Q: The target is a bacterial FIVAR domain-containing protein: QSQITQSSDIAAVNGHKQTAESFNTAMGNLINAIADHQAVEQRGNFINADTDKQTAYNTAVNEAAAMINKKTGQNANQTEVEQAITKVQTTLQALNGDHNLQVAKTNATQAIDALT

The starting nanobody, numbered sequentially along its chain, is: QVQLQESGGGLVQAGGSLRLSCAASGGTDSLLAMGWFRQAPGKEREFVAASQIVLGSTYYADSVRGRFTISRDNAKNTVYLEMNSLKPEDTAVYYCAAGKQLDFRNNYQAPVDFWGQGTQVTVSS

Predicted starting complex, target first:
């Protein structure tokens, strides 16, 4: 905000405008990245995931929420916001509950077959 | 240090309504959620409802869904619990809770950072 009011040429004003628009877009993407966290946390892919992967996802979501909070997020820059988006996406993709369930089914089937 | 002050508890007949308030003061800037837990005599403290400060989402325990409504006044850092269709089973000390996590009810995320002193709600049959 203050950089725009101090600028004295059109090229500098347009550069500040583009930076502000890019930051707003990144912030909107961060909000969208965590908007469904409750649904993610209720799915089997989260519930059956390794504990460290559950924790990593929830940590990423809470850190993103702190950036979106106007009282705390005013200190974040666009790079930090984009890094938070990546962390949410990466920790979401690392959730392995569906894999763990499939392994458990395979193990149970093998154990039952060995009894017969 | 965040401080939480509850009000609005009391005695009410079954089927009645009460509205609880909780005002937060102190270092509230880092709070992500505020909500309510309750503890009946001889039982463990249990989650009731929470409201997210940033995303605006609300969460309810199954036992109160449809009967209780949580809301917030952002300007006053105050959360409200409107309790309708009260049952004797709702008798408990109700504690305001606040924290730096979006979701208090998940055991993997569960430490509430700040607690109020509690307010008694008694529902007579």
């Amino acid at each position: 905000q203050s950089q725009i009011t101090q600028s004295s040429d059109i090229a500098a004003v347009n550069g500040h405008k583009q930076t502000a628009e890019s930051f707003n877009t990144a912030m909107g993407n961060l909000i969208n990245a965590i908007a469904d966290h409750q649904a993610v946390e209720q799915r089997g892919n989260f519930i059956n995931a390794d504990t460290d992967k559950q924790t990593a996802y929830n940590t990423a979501v809470n850190e993103a929420a702190a950036m979106i909070n106007k009282k705390t997020g005013q200190n974040a820059n666009q790079t930090e916001v984009e890094q938070a988006i990546t962390k949410v996406q990466t920790t979401l993709q690392a959730l392995n509950g569906d894999h763990n369930l499939q392994v458990a089914k395979t193990n149970a089937t093998q154990a039952i077959d060995a009894l017969t | 240090q965040v401080q939480l002050q509850e009000s609005g508890g009391g005695l009410v007949q079954a089927g009645g309504s009460l509205r609880l308030s909780c005002a937060a003061s102190g270092g509230t800037d880092s709070l992500l959620a505020m909500g309510w837990f309750r503890q009946a005599p001889g039982k463990e403290r249990e989650f009731v409802a929470a409201s997210q400060i940033v995303l605006g989402s609300t969460y309810y325990a199954d036992s109160v869904r449809g009967r209780f409504t949580i809301s917030r006044d952002n300007a006053k850092n105050t959360v409200y619990l409107e309790m309708n269709s009260l049952k004797p089973e709702d008798t408990a000390v109700y504690y305001c809770a606040a924290g730096k996590q979006l979701d208090f009810r998940n055991n993997y995320q569960a430490p509430v950072d700040f607690w109020g002193q509690g307010t008694q709600v008694t529902v007579s049959s």

A: All structures and outcomes here are computed predictions, not measurements.

Q: What's the verdict on L102M and Q109L, both in CDR3?

A: Favourable: predicted binding improves. The binder's Leu102 rests against target His37 and Ala65, with a backbone hydrogen bond to Asn62. Met102 gives up that packing but adds a backbone bond to target Asn58, perhaps because its flexible side chain lets the loop settle differently. Gln109 only grazes the target, and Leu109 makes no lasting contact. Both replacements carry forward in the new parent.

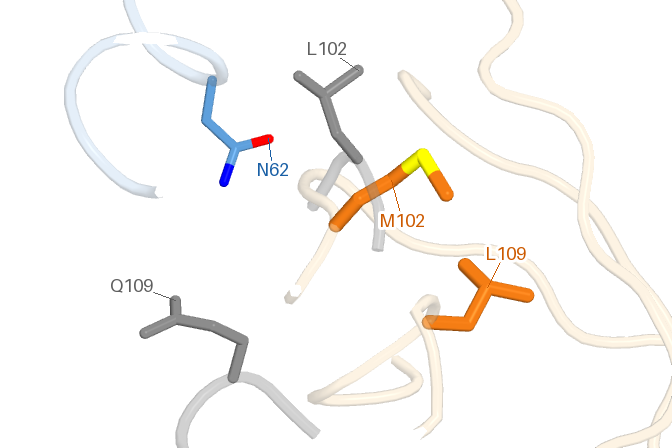
L102M and Q109L near target Asn62, with the old binder overlaid on the new pose, old side chains gray, new ones orange and target residues blue. Dashes in these pictures mark polar contacts in a single prediction; a bond that most other predictions lack is treated as absent in the text.

Q: Which direction does affinity move with L32Y in CDR1 and Y59S in CDR2?

A: Sharply downward, by prediction, with no reliable pose. The parent's Leu32 sits on target Ala65 and Ala66, a small nonpolar patch that may not suit tyrosine. Its Tyr59 lies against target Gln38 and hydrogen-bonds to Glu41, a reach serine probably cannot match.

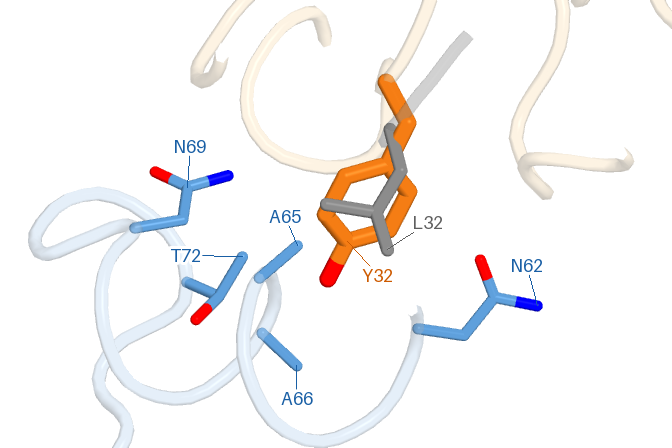
L32Y beside target Ala65, Ala66 and Asn69.

Q: Do L32Q and Y59F, with D103L and F104Y in CDR3, favour binding or disfavour it?

A: They strongly disfavour predicted binding, and the complex's arrangement becomes uncertain. Gln32 would bring a polar group to the target's alanines, while Phe59 lacks the hydroxyl that bonds to target Glu41. The parent's Asp103 only brushes the target, but Phe104 nestles among target His37, Glu41, Phe46, Asn58 and Val61, where an added hydroxyl may fit poorly.

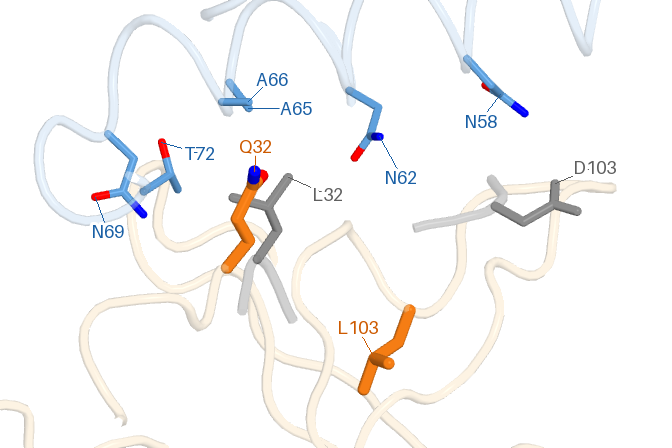
L32Q and D103L with target Asn58, Ala65 and Ala66.

Q: What's the verdict on S30K in CDR1 and R105M in CDR3?

A: Unfavourable, with much weaker predicted binding and no trustworthy pose. The parent's Ser30 hardly meets target Thr72, whereas Arg105 lies along target Phe46 and Gln54 and hydrogen-bonds to Thr55. Methionine keeps a long chain but lacks arginine's donor groups, a plausible cost.

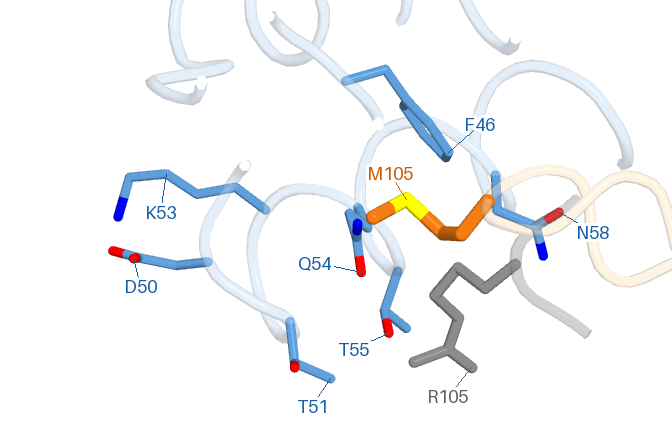
R105M overlaid on the parent's pose near target Phe46, Gln54 and Thr55.

Q: Where does affinity go with L32N and F104Y?

A: Far downward, in the prediction. Asn32 merely skims the target alanines that leucine covers. Tyr104 gains a hydrogen bond to target Asn62 but loses the packing on Phe46 and the backbone bond to Asn58. The backbone bond to target Asn69 also shifts from binder Asp29 to Leu31. The new polar contact apparently cannot repay the lost nonpolar packing.

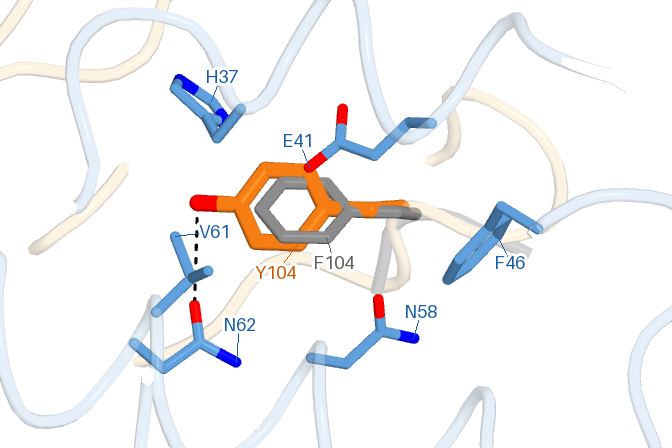
F104Y among target His37, Glu41, Phe46, Asn58, Val61 and Asn62.

Q: Do S57P in CDR2 and Q101E in CDR3 favour binding?

A: They are predicted to disfavour it heavily, and no clear binding mode emerges. The parent's Ser57 hydrogen-bonds to target His37, while proline has no donor and constrains the backbone. Gln101 leans on target Asn62, where glutamate would introduce a charge that may be costly to bury.

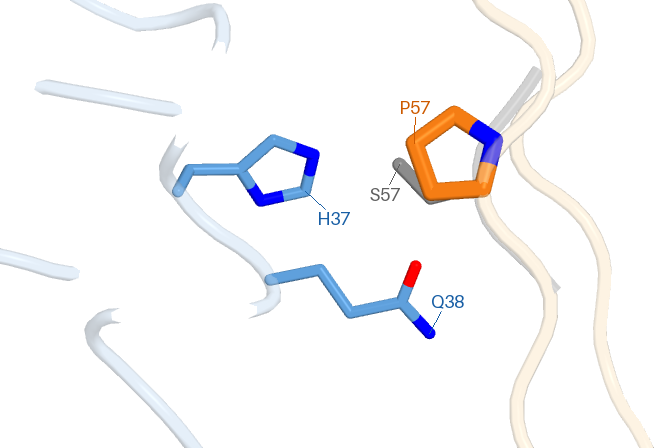
S57P overlaid on the parent's pose beside target His37 and Gln38.

Q: What's the verdict on F104L and R105H?

A: Unfavourable: modelled binding is far weaker. Leu104 still meets target Glu41, Phe46 and Asn58, but loses His37, Val61 and the backbone bond. His105 packs and hydrogen-bonds at target Gln54, yet no longer reaches Phe46 or Thr55. These smaller side chains seem to cover too little surface.

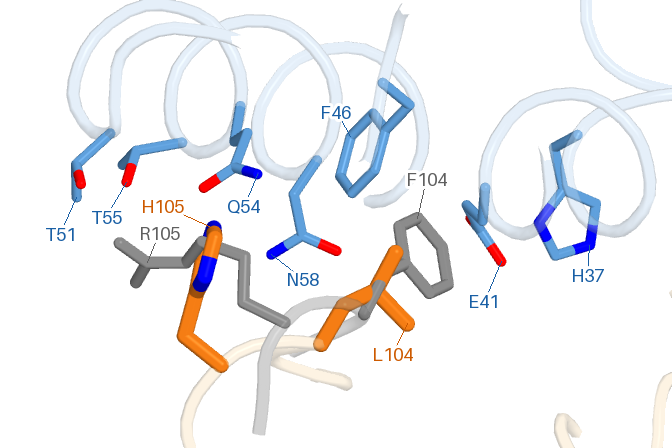
F104L and R105H with target His37, Phe46, Gln54 and Asn58.

Q: Which way does affinity move with S57Q, T58I and Y59K in CDR2, plus R105N?

A: Steeply downward, as computed. The variant loses the hydrogen bonds from binder Ser57 to target His37, from the Thr58 backbone to Gln38, and from Tyr59 to Glu41. Gln57 and Asn105 make only glancing contact, and Ile58 and Lys59 nothing stable. New bonds from binder Leu31 to target Asn69 and from Tyr108 to Gln38 apparently fail to compensate.

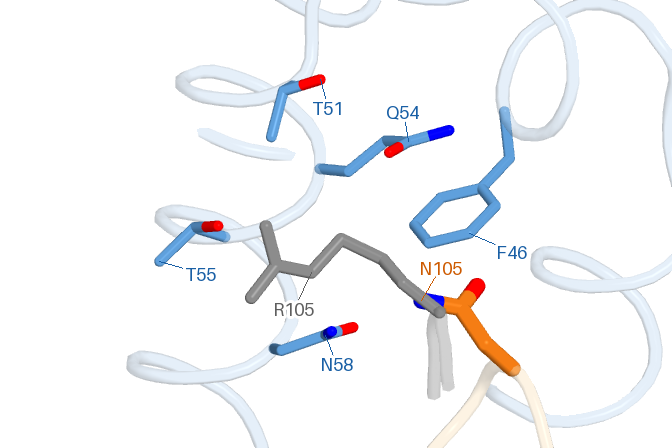
R105N near target Phe46, Gln54 and Thr55.

Q: Do Y59S and D103F favour binding or disfavour it?

A: They greatly disfavour it in the model. Ser59 scarcely reaches target Gln38 and loses tyrosine's bond to Glu41. Phe103 trades a faint contact with target Asn58 for a faint one with Gln38, so its ring seems to find little to pack against.

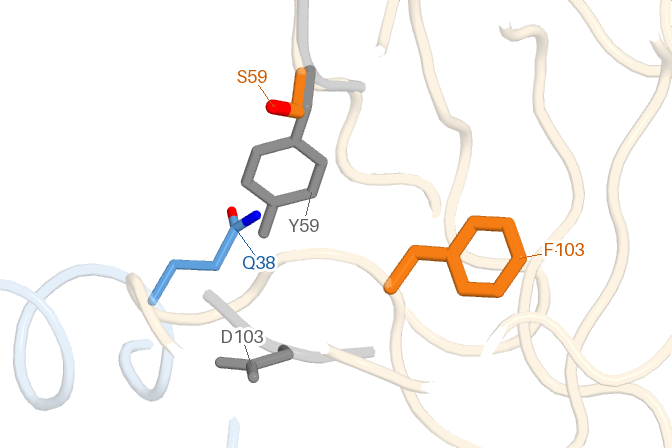
Y59S and D103F near target Gln38, with the old binder overlaid on the new pose.

Q: What's the verdict on S30D, L32F, Y59F and R105H?

A: Unfavourable, with a large predicted loss and an unresolved pose. Asp30 adds charge at the interface's edge. Phe32 stays nonpolar but may be the wrong shape for the target's alanines, Phe59 cannot hydrogen-bond to target Glu41, and His105 lacks arginine's reach. Their separate effects are unknown.

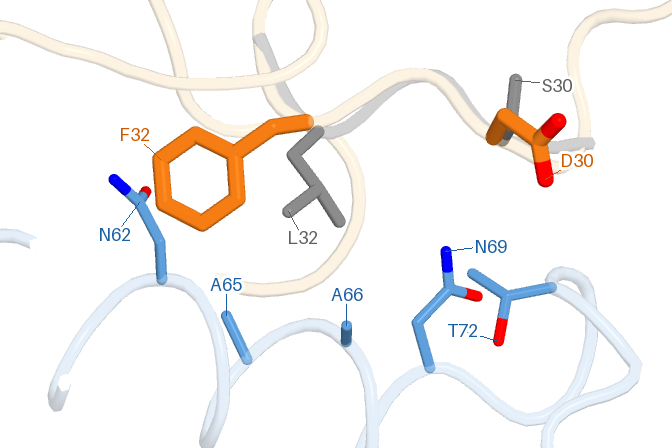
L32F and S30D overlaid on the parent's pose near target Ala65, Ala66 and Thr72.

Q: Which direction does affinity take with L31R in CDR1, along with S57I, T58V and D103N?

A: Far downward, the prediction says, without a dependable pose. The parent's Leu31 and Asp103 are marginal at the interface, so suspicion falls on CDR2. Ile57 removes a hydroxyl beside target His37. Val58 could in principle keep the backbone bond to target Gln38, unless the loop shifts.

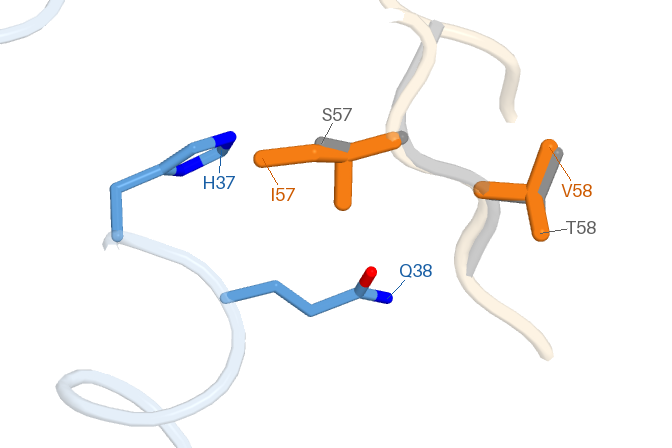
S57I and T58V overlaid on the parent's pose beside target His37 and Gln38.

Q: Do L55P in CDR2 and R105L favour binding?

A: They are expected to disfavour it strongly, and the nanobody's placement is uncertain. The parent's Leu55 makes a nonpolar contact with target Ile34, which proline might disrupt by bending the loop. Leu105 cannot reproduce arginine's side-chain hydrogen bonding.

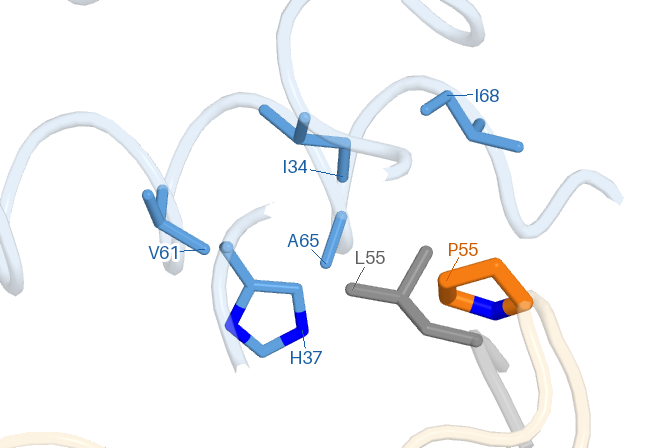
L55P near target Ile34 and His37.

Q: What's the verdict on S30H and F104Q?

A: Unfavourable: computed binding drops sharply, with no convincing pose. Binder position 30 is peripheral, so the likelier cause is Gln104, which puts a flexible polar chain where an aromatic ring meets target Phe46 and Val61.

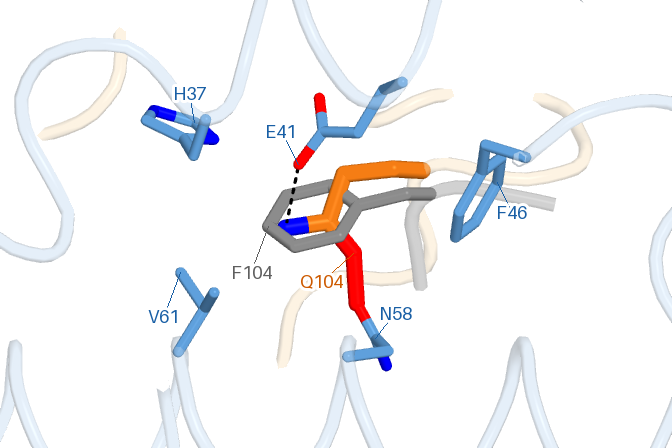
F104Q among target His37, Glu41, Phe46, Asn58 and Val61.

Q: Where does affinity move with V54I and L55T in CDR2, plus K100T and N106G in CDR3?

A: Upward, by prediction. The larger Ile54 keeps valine's contacts with target Ile68 and Asn69 and extends to Ala65. Binder Thr55 retains the packing on target Ile34 while also packing against and hydrogen-bonding to His37. Binder Ser57 now rests on target Gln38 too. Positions 100 and 106 have no persistent contact before or after, so CDR2 plausibly explains the gain, though no replacement is isolated. This variant becomes the parent.

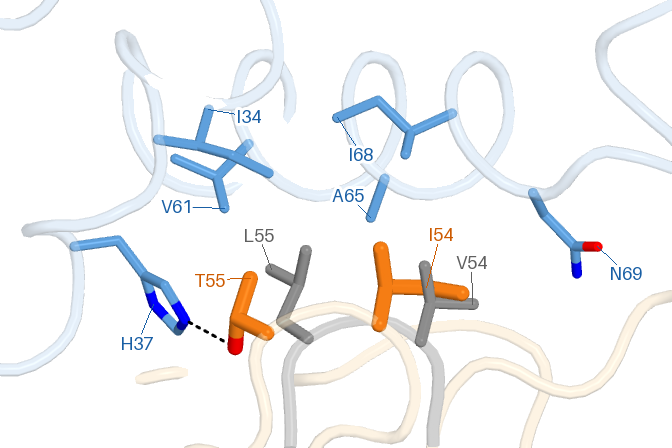
V54I and L55T with target Ile34, His37, Ala65, Ile68 and Asn69.

Q: Do A33G in CDR1 and D103F favour binding or disfavour it?

A: They disfavour predicted binding by a wide margin. Binder position 33 stays off the target, and Phe103 loses aspartate's faint contact. Nearby, binder Met102 loses its backbone bond to target Asn58, and Phe104 leaves His37 and Glu41, although Arg105 gains packing on Asn58. The replacements may therefore act by unsettling CDR3.

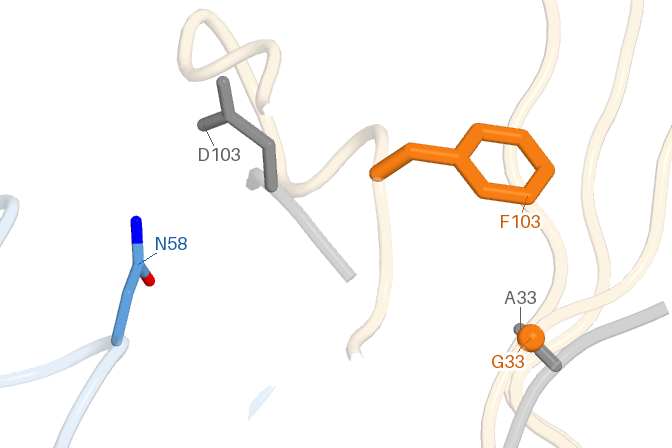
D103F and A33G with target Asn58.

Q: Which design is best overall?

A: The one carrying V54I, L55T, K100T, L102M, N106G and Q109L. It is predicted to bind far better than the starting nanobody, with moderate confidence in its interface.

Its sequence is: QVQLQESGGGLVQAGGSLRLSCAASGGTDSLLAMGWFRQAPGKEREFVAASQIITGSTYYADSVRGRFTISRDNAKNTVYLEMNSLKPEDTAVYYCAAGTQMDFRGNYLAPVDFWGQGTQVTVSS

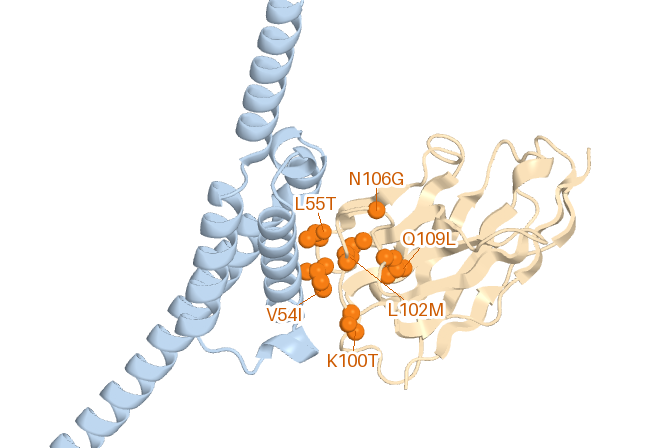
The final complex, with the target pale blue, the binder pale orange and side chains that differ from the start as orange spheres.

Q: What does this target want from a binder?

A: The predictions favour a mix of packing and hydrogen bonds across a largely helical face. In CDR3, that means phenylalanine at 104 against target Phe46, Val61 and their neighbours, long arginine at 105 along Phe46 and Gln54, Gln101 against Asn62, and Met102 with its backbone bonded to Asn58 and Asn62.

In CDR2, they favour branched, nonpolar Ile54 near target Ile68, small hydroxyl-bearing residues at 55 and 57 for His37, the Thr58 backbone at Gln38, and Tyr59 reaching Glu41. In CDR1, Leu32 covers the target's alanines, while the Asp29 backbone bonds to Asn69.

They argue against polar or aromatic residues at binder position 32, prolines in CDR2, phenylalanine at 103, and replacing Tyr59, Phe104 or Arg105. Because every variant combines replacements, these preferences remain inferences.